A helical minibinder against shufflon protein C

The starting design was an 81-residue minibinder that lay with its first and fourth helices against the strands and neighbouring loops of its target, shufflon protein C from Enterobacteriaceae.

Target sequence: MKKRTISESGTDICQSGIWVSTATRFTTQVYNIGQNVNDQNIGVHAYCSWTYLFGAPLGGTQKVYSDANNVWRVTNLPYNGYQTGATVSVTCLNLPGAGI

Starting binder sequence: SQQEEVLILMILFDMMQLLQEMGEDGEEFYRELQENGFDHVSARQLRRFFDEFRERAYRFRDSPEYEKKVAFMRFLLRLLS

Co-folded model of the target and the binder:
Amino acid sequence: MKKRTISESGTDICQSGIWVSTATRFTTQVYNIGQNVNDQNIGVHAYCSWTYLFGAPLGGTQKVYSDANNVWRVTNLPYNGYQTGATVSVTCLNLPGAGI
Amino acid sequence: SQQEEVLILMILFDMMQLLQEMGEDGEEFYRELQENGFDHVSARQLRRFFDEFRERAYRFRDSPEYEKKVAFMRFLLRLLS
Repeated sequence: MKKRTISESGTDICQSGIWVSTATRFTTQVYNIGQNVNDQNIGVHAYCSWTYLFGAPLGGTQKVYSDANNVWRVTNLPYNGYQTGATVSVTCLNLPGAGI
Repeated sequence: SQQEEVLILMILFDMMQLLQEMGEDGEEFYRELQENGFDHVSARQLRRFFDEFRERAYRFRDSPEYEKKVAFMRFLLRLLS
């Protein structure tokens, strides 16, 4: 069975091995988010969610959200008085067939 | 597959975020998700978790952000089917 690969770099979304579903075409992109990041724009996507959280898993402020134009933003701020060093990754879904 | 694992993780983490926003009502369900291991949840287990989540969370559906996340989680679940 043929192995399929998803791009892992924060800006590397054009890798030739992009995985494609025969039922519904979509791609994914992973963004590795540093500490003390507030409202970082990660672009237009159909949907984004966390897929990795190290440290206090829901400690501090960890948000991923979008606006009316489907522009996604990410926040990773440590909670004051808690252990710092939370490391997070956000995975975003793209639907090329639907233009997003 | 790797594709399915990514979609499962996206759904699990979205549910966790919404459960944290619900306060005490979500704490027990969050712990159940942690005990089952995020990296080994099957699509069938995920559907059961999502159904339970919806039962616990339906009273918080006044938020536009909640409605958007739930709609996308349902879409992602269809991709897994």

From helix 1, the binder's Met10, Phe13 and Asp14 met the target strand running from Tyr47 to Thr51, while Gln3 and Leu7 rested on the target's Phe26. From helix 4, Phe72 and Leu76 flanked the target's Tyr47, and Leu79 reached its Thr24 and Phe26. Every structure and every change in binding described here was computed, and none was measured. Each round altered the baseline, meaning the best design up to that point.

Round 1 made the mutation Phe72→Gly in helix 4, where the ring had packed against the target's Ala46 and Tyr47. Computed binding went up sharply, and the variant became the baseline. Gly72 only grazed Tyr47, but the binder shifted: its Phe75 now met Tyr47, and its Gln3 and Lys68 gained hydrogen bonds to the target backbone at Phe26 and Ser66, although Met10 left Tyr47. The bulky ring had probably kept the helices from settling into this position.

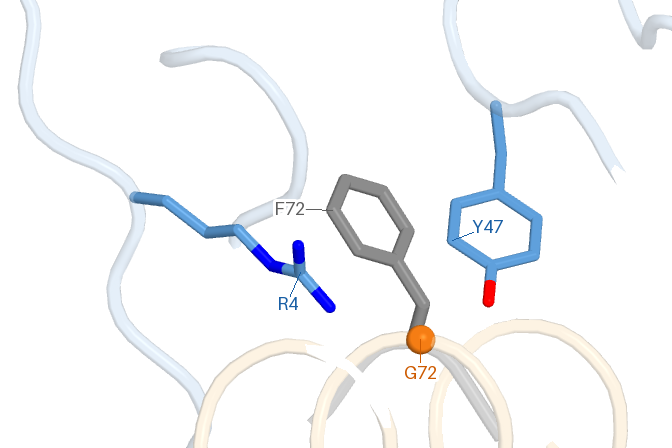
Phe72→Gly near the target's Arg4 and Tyr47, with the old binder laid onto the new pose, the old side chain in gray, the new one in orange and target residues in blue. These views use one predicted model apiece and draw its polar contacts as dashes; a bond that most other predictions lack is treated as absent in the text.

In round 2, Asp14→Ala removed a helix 1 carboxylate that hydrogen-bonded to the target's Tyr47 and Ser49. The predicted effect was negative. Ala14 made only a backbone hydrogen bond to Ser49, and the binder's Met10 and Leu76 lost touch with the target's Leu93. A methyl group cannot accept hydrogen bonds, which likely explained the loss.

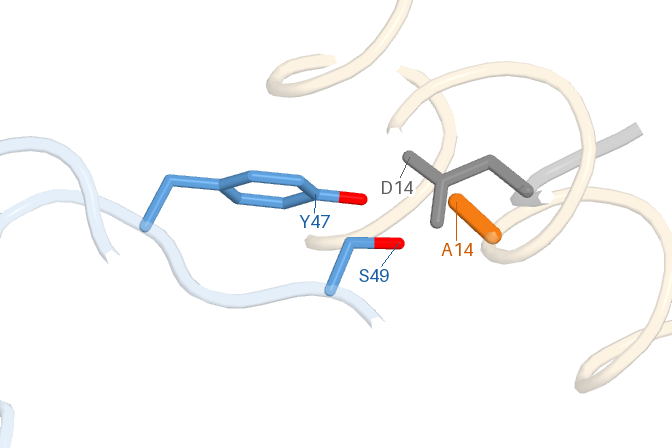
Asp14→Ala beside the target's Tyr47 and Ser49.

Round 3 tried Asp14→Asn, exchanging the same partner of Tyr47 and Ser49 for an amide of similar size. Computed binding fell steeply. Asn14 kept the bond to Tyr47 but not to Ser49, and the binder's Lys68 lost its bond to the target backbone. The site seemed to need the carboxylate's two acceptor oxygens, though the contacts did not show why asparagine fared worse than alanine.

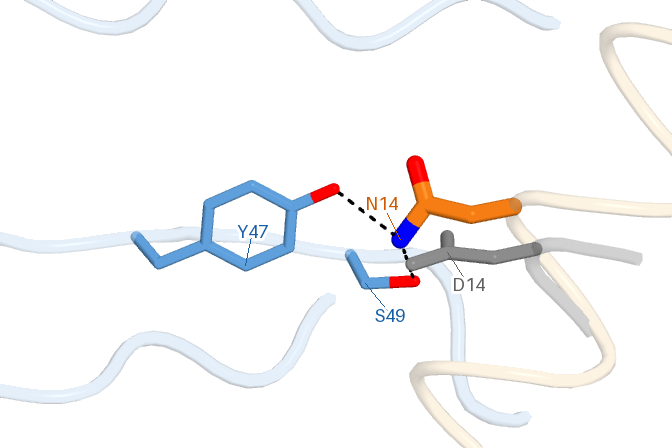
Asp14→Asn with the target's Tyr47 and Ser49.

Round 4 introduced Arg74→Lys in helix 4, at a residue that barely reached the target's Ile13. Computed binding was essentially unchanged, and the baseline stood. Lys74 made no steady contact, and the binder's Gln17 slipped off the target's Trp50. Either positive side chain apparently served at this edge of the interface.

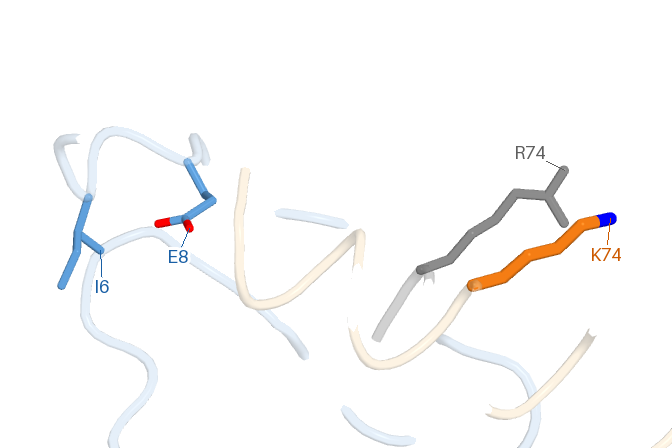
Arg74→Lys near the target's Ile6 and Glu8.

In round 5, Tyr66→Phe took the hydroxyl from a helix 4 residue with no lasting target contact. The predicted effect was positive, and the mutation was carried forward. Phe66 also stayed clear of the target, so the contacts offered no explanation. Better packing within the binder was one possibility.

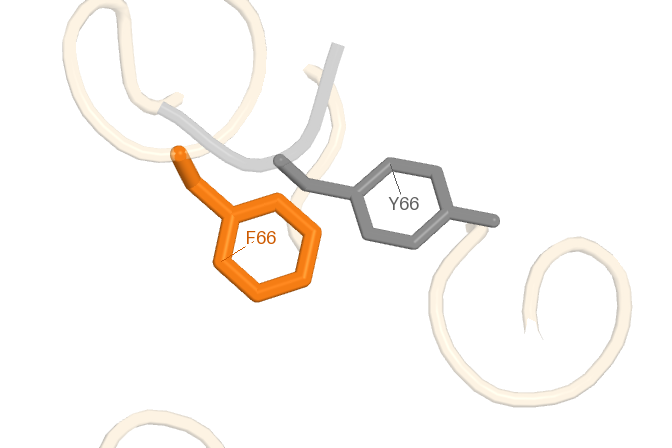
Tyr66→Phe, with no target residue close enough to draw.

Round 6 tested Phe75→Asn, replacing a helix 4 ring that lay against the target's Tyr47 and Leu95. Computed binding went down. The binder moved, Asn75 touched the target's Trp19 instead, and several contacts elsewhere were lost, including that of the binder's Met10 with the target's Leu93. A small polar amide was presumably a poor cover for this hydrophobic patch.

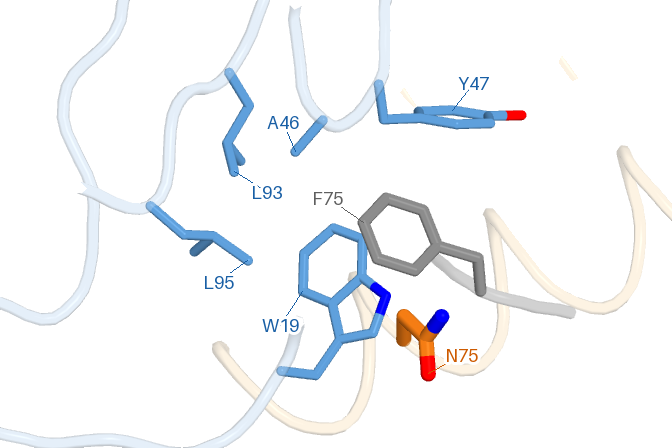
Phe75→Asn among the target's Trp19, Ala46, Tyr47, Leu93 and Leu95.

Round 7 brought Leu9→Thr to helix 1, where leucine rested on the target's Thr51. The predicted effect was neutral, so the baseline kept leucine. Thr9 touched the same residue, suggesting that this contact did not depend on a large hydrophobic side chain.

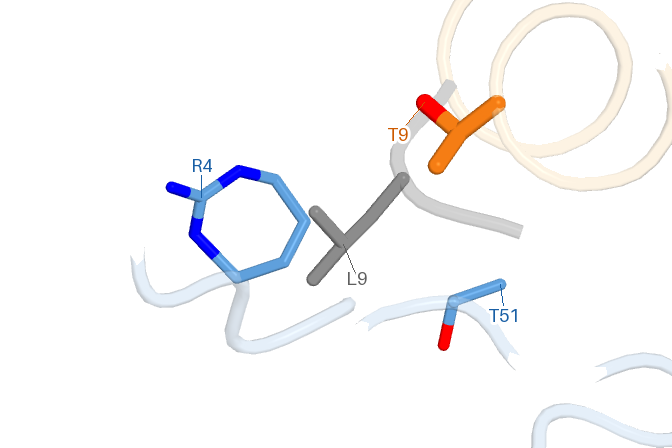
Leu9→Thr near the target's Arg4 and Thr51.

In round 8, Ala43→Leu enlarged a helix 3 residue that had no steady contact with the target. Computed binding declined. Leu43 made none either, yet the binder's Gln17 and Glu27 lost their hold on the target's Trp50 and Leu58, respectively. The added bulk may have disturbed the arrangement of the binder's helices.

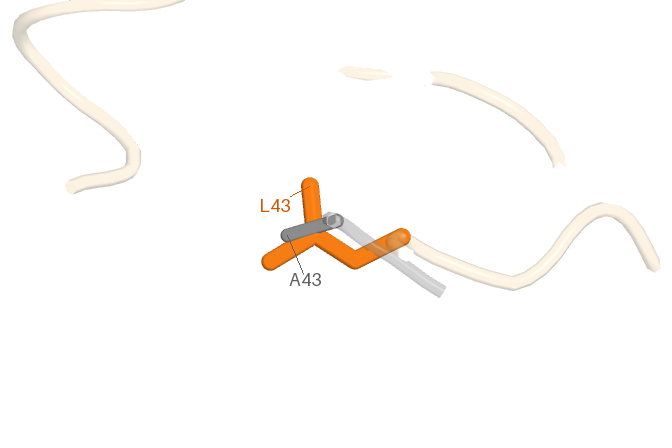
Ala43→Leu, with no target residue within drawing range.

Round 9 combined Phe13→Val with Glu27→Ala. The helix 1 phenylalanine had covered the target's Trp50, Thr51, Tyr52 and Leu53, and the helix 2 glutamate had leaned on its Leu58. The predicted effect was strongly negative. Val13 reached only Trp50, Ala27 had no stable partner, and the binder's Leu79 left the target's Thr24. Surface may have been given up with too little in return, but neither mutation could be blamed alone.

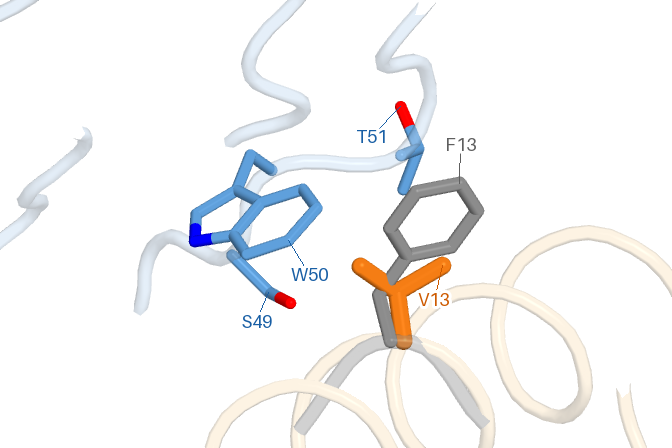
Phe13→Val with the target's Ser49, Trp50 and Thr51, the old binder laid onto the new pose.

Round 10 made Met10→Ile in the middle of the interface, where methionine fitted among the target's Cys48, Ser49, Thr51, Thr91 and Leu93. Computed binding dropped a long way. Ile10 kept Thr91 and Leu93 but traded the others for Tyr47, and in the shifted pose the binder's Phe75 and Leu79 lost packing. Isoleucine branches close to the backbone and probably could not follow the surface as the long, flexible methionine had.

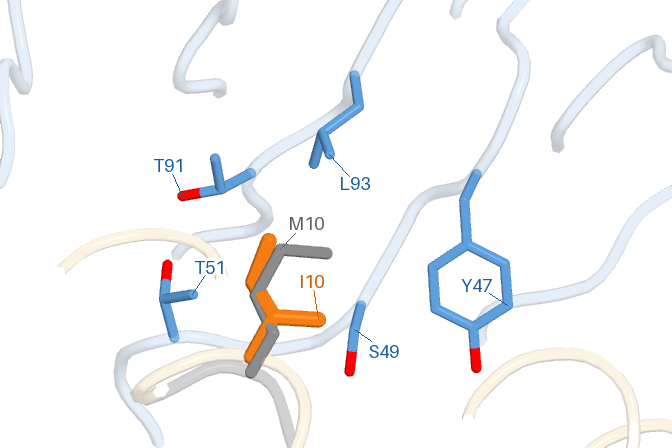
Met10→Ile with the target's Tyr47, Ser49, Thr51, Thr91 and Leu93, the old binder laid onto the new pose.

In round 11, Lys69→Tyr replaced a helix 4 residue that lightly brushed the target's Tyr47 and Val64. The predicted effect was negative and large. The variant could not be placed on the target with confidence, so its contacts were unknown. A rigid ring may not have fitted where the slender lysine did.

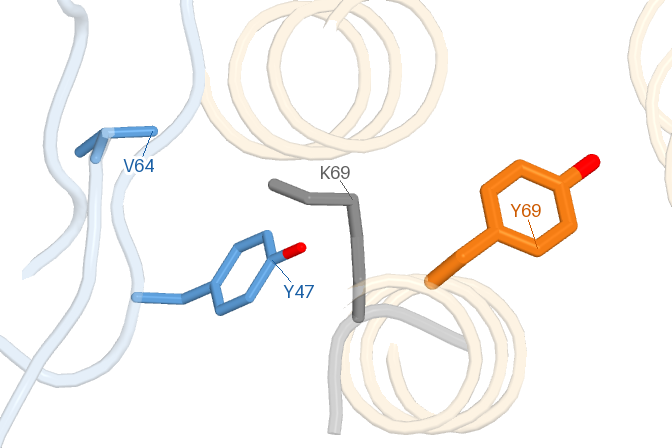
Lys69→Tyr near the target's Tyr47 and Val64, with the variant laid onto the earlier design's pose.

Round 12 paired Leu9→Arg with Phe13→Gly in helix 1. Leucine had touched the target's Thr51, and phenylalanine the stretch from Trp50 to Leu53. Computed binding went up, and both mutations entered the baseline. Arg9 still lay on Thr51, while Gly13 hardly met Trp50. The binder shifted so that its Gln17 packed against the target's Lys63 and hydrogen-bonded to the backbone of Val64, and its Lys69 bonded to the target's Tyr47. Removing the ring plausibly made room for this fit, although the arginine's share could not be separated.

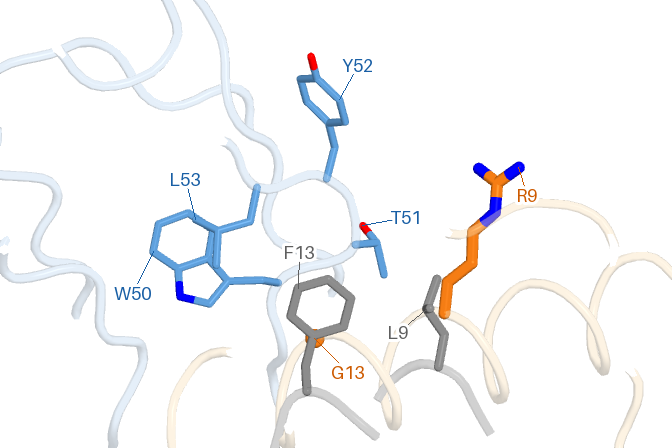
Phe13→Gly and Leu9→Arg with the target's Trp50, Thr51, Tyr52 and Leu53.

Round 13 tried Gly13→Leu, at the position that now only skimmed the target's Trp50. Computed binding went down sharply. Leu13 packed against Trp50, Thr51 and Leu53, but the binder's Gln17 and Lys69 lost the contacts they had just gained. Since Arg9 was still present, this suggested that the new fit depended on open space at position 13, and that the space was worth more than local packing.

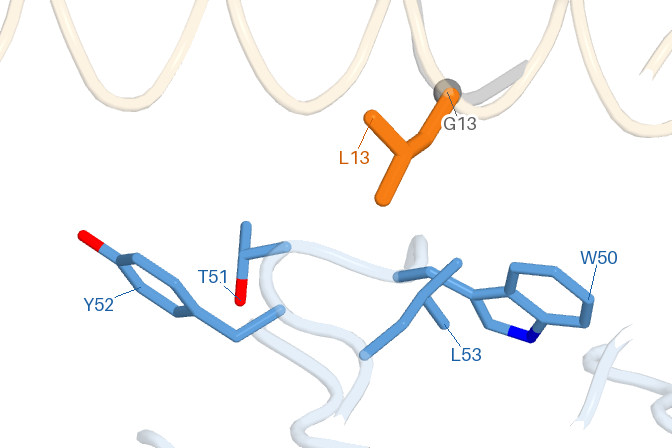
Gly13→Leu with the target's Trp50, Thr51, Tyr52 and Leu53, the old binder laid onto the new pose.

In round 14, Leu79→Phe altered the end of helix 4, which sat on the target's loop residues Thr24 and Phe26. The predicted effect was markedly negative. Phe79 kept only Phe26, the binder's Lys69 parted from the target's Tyr47, and Met10 came off the target's Leu93. The larger, flatter side chain may have wedged the helix out of place.

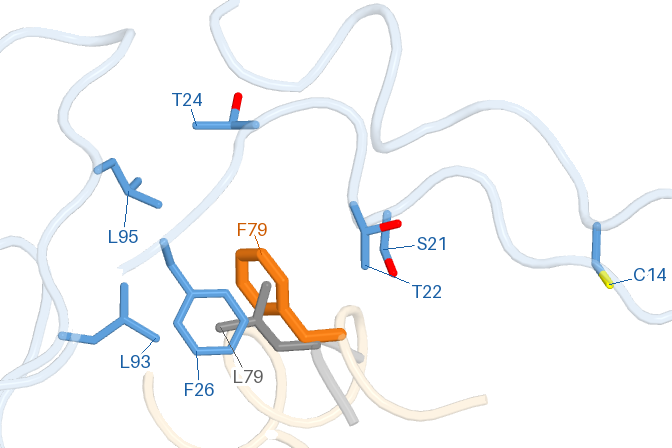
Leu79→Phe among target residues including Thr24, Phe26, Leu93 and Leu95.

Round 15 introduced Glu21→Ile in helix 1, where glutamate made glancing contact with the target's Lys63. Computed binding decreased. Ile21 found no steady partner, the binder's Gln17 let go of Lys63 and Val64, and its Lys69 lost the bond to Tyr47. Attraction between the glutamate and Lys63 may have helped hold the pose even without close contact.

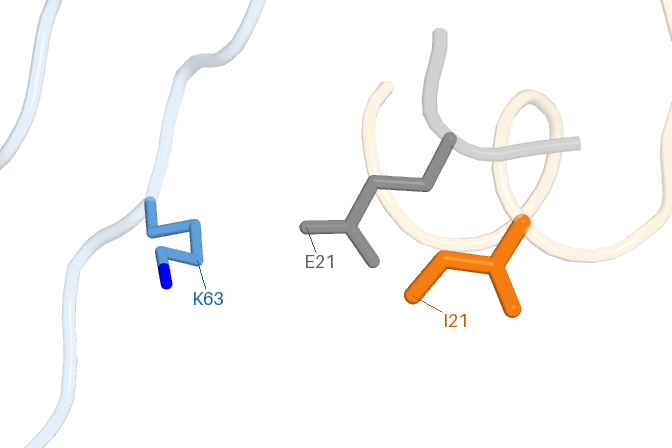
Glu21→Ile near the target's Lys63.

Round 16 tested Asp14→Glu, lengthening the binder residue that packed against the target's Tyr47 and hydrogen-bonded to both it and Ser49. A large fall in computed binding followed. Glu14 still bonded to Tyr47 but merely touched Ser49, and the binder moved, breaking the bonds of Gln17 to Val64 and of Lys69 to Tyr47. Charge alone was evidently not enough. Like alanine and asparagine, glutamate failed to bridge the two target residues, probably in this case because it was too long.

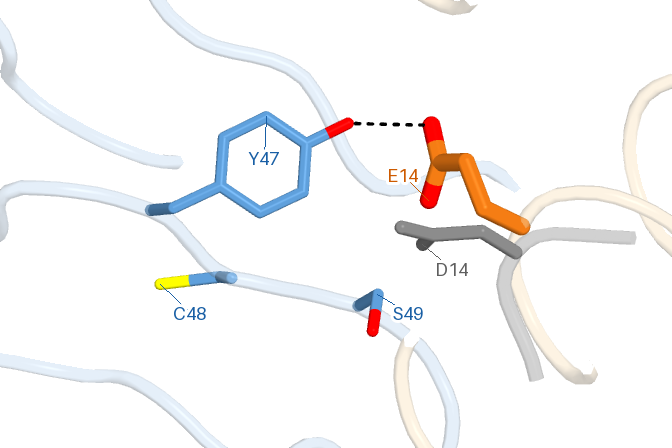
Asp14→Glu with the target's Tyr47, Cys48 and Ser49.

In round 17, Gly13→Asn came together with Lys68→Glu. The glycine had scarcely touched the target's Trp50, whereas the helix 4 lysine had hydrogen-bonded to the side chain and backbone of its Ser66. The predicted effect was heavily negative. Asn13 bonded to the Trp50 backbone and packed against Trp50 and Thr51, but Glu68 had no steady contact. The pose changed, and the binder's Gln17 and Lys69 again lost their bonds to Val64 and Tyr47. Filling position 13 and removing a hydrogen-bond donor at 68 could each have contributed.

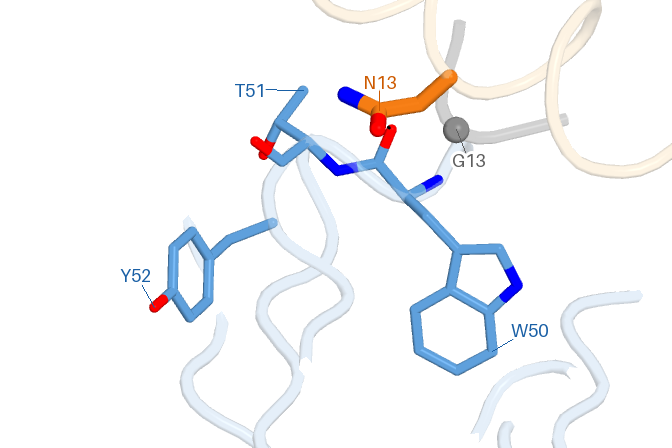
Gly13→Asn with the target's Trp50, Thr51 and Tyr52.

Round 18 made Met16→Trp in helix 1, where methionine just reached the target's Leu53. Computed binding went down substantially. Trp16 spread over the target's Trp50, Leu53 and Gln62, while the binder's Lys69 stopped packing against the target's Tyr47. These changes hardly accounted for so large a loss, though the indole may have crowded the interface.

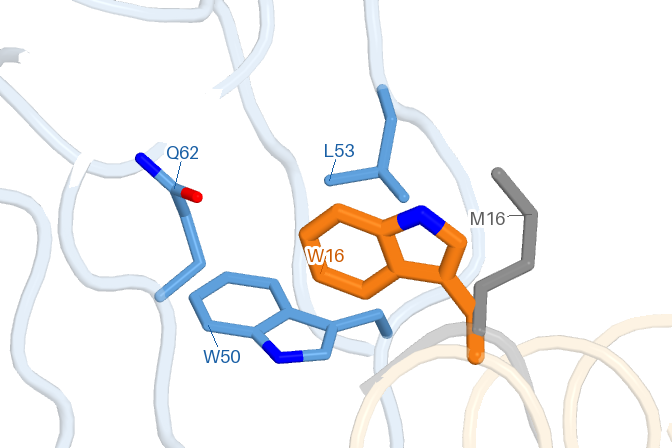
Met16→Trp with the target's Trp50, Leu53 and Gln62.

The best design overall was the baseline from round 12, carrying Leu9→Arg, Phe13→Gly, Tyr66→Phe and Phe72→Gly. Its computed binding was far above that of the starting design, and its interface was predicted with confidence.

Final binder sequence: SQQEEVLIRMILGDMMQLLQEMGEDGEEFYRELQENGFDHVSARQLRRFFDEFRERAYRFRDSPEFEKKVAGMRFLLRLLS

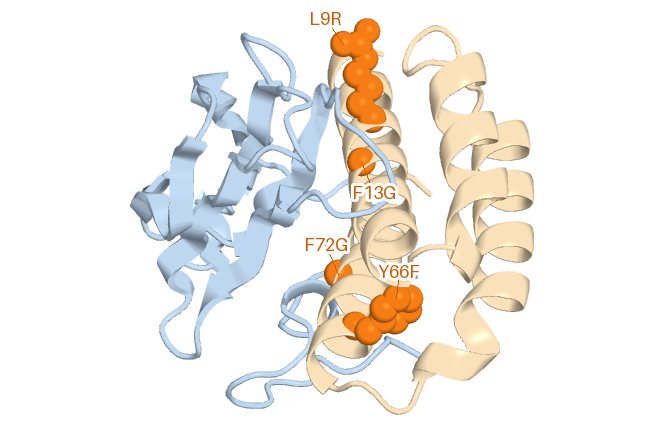
The whole final complex, with the target in pale blue, the binder in pale orange and the side chains that differ from the start as orange spheres.

The predictions favored a binder that combined close hydrophobic fit with well-placed hydrogen bonds. Its core was a flexible methionine at position 10, between the target's Ser49 and Leu93, and an aspartate at 14, bridging Tyr47 and Ser49. Beside these, they favored phenylalanine at 75 over the target's Tyr47, Leu93 and Leu95, and leucine at 79 on its Thr24 and Phe26. Long polar side chains secured the rim: the binder's Gln17 at Trp50 and Val64, Lys68 at Ser66 and Lys69 at Tyr47, with Glu21 near the target's Lys63. Position 9 appeared more tolerant, as did 74.

The predictions also favored leaving room, with glycine at binder positions 72 and 13, the latter tested alongside Arg9. They went against refilling position 13, adding aromatic bulk at 16, 69 or 79, enlarging Ala43, and even conservative replacements for Met10 or Asp14. On this target, extra contact at one side chain was not enough to raise computed binding when it cost contacts across the rest of the interface.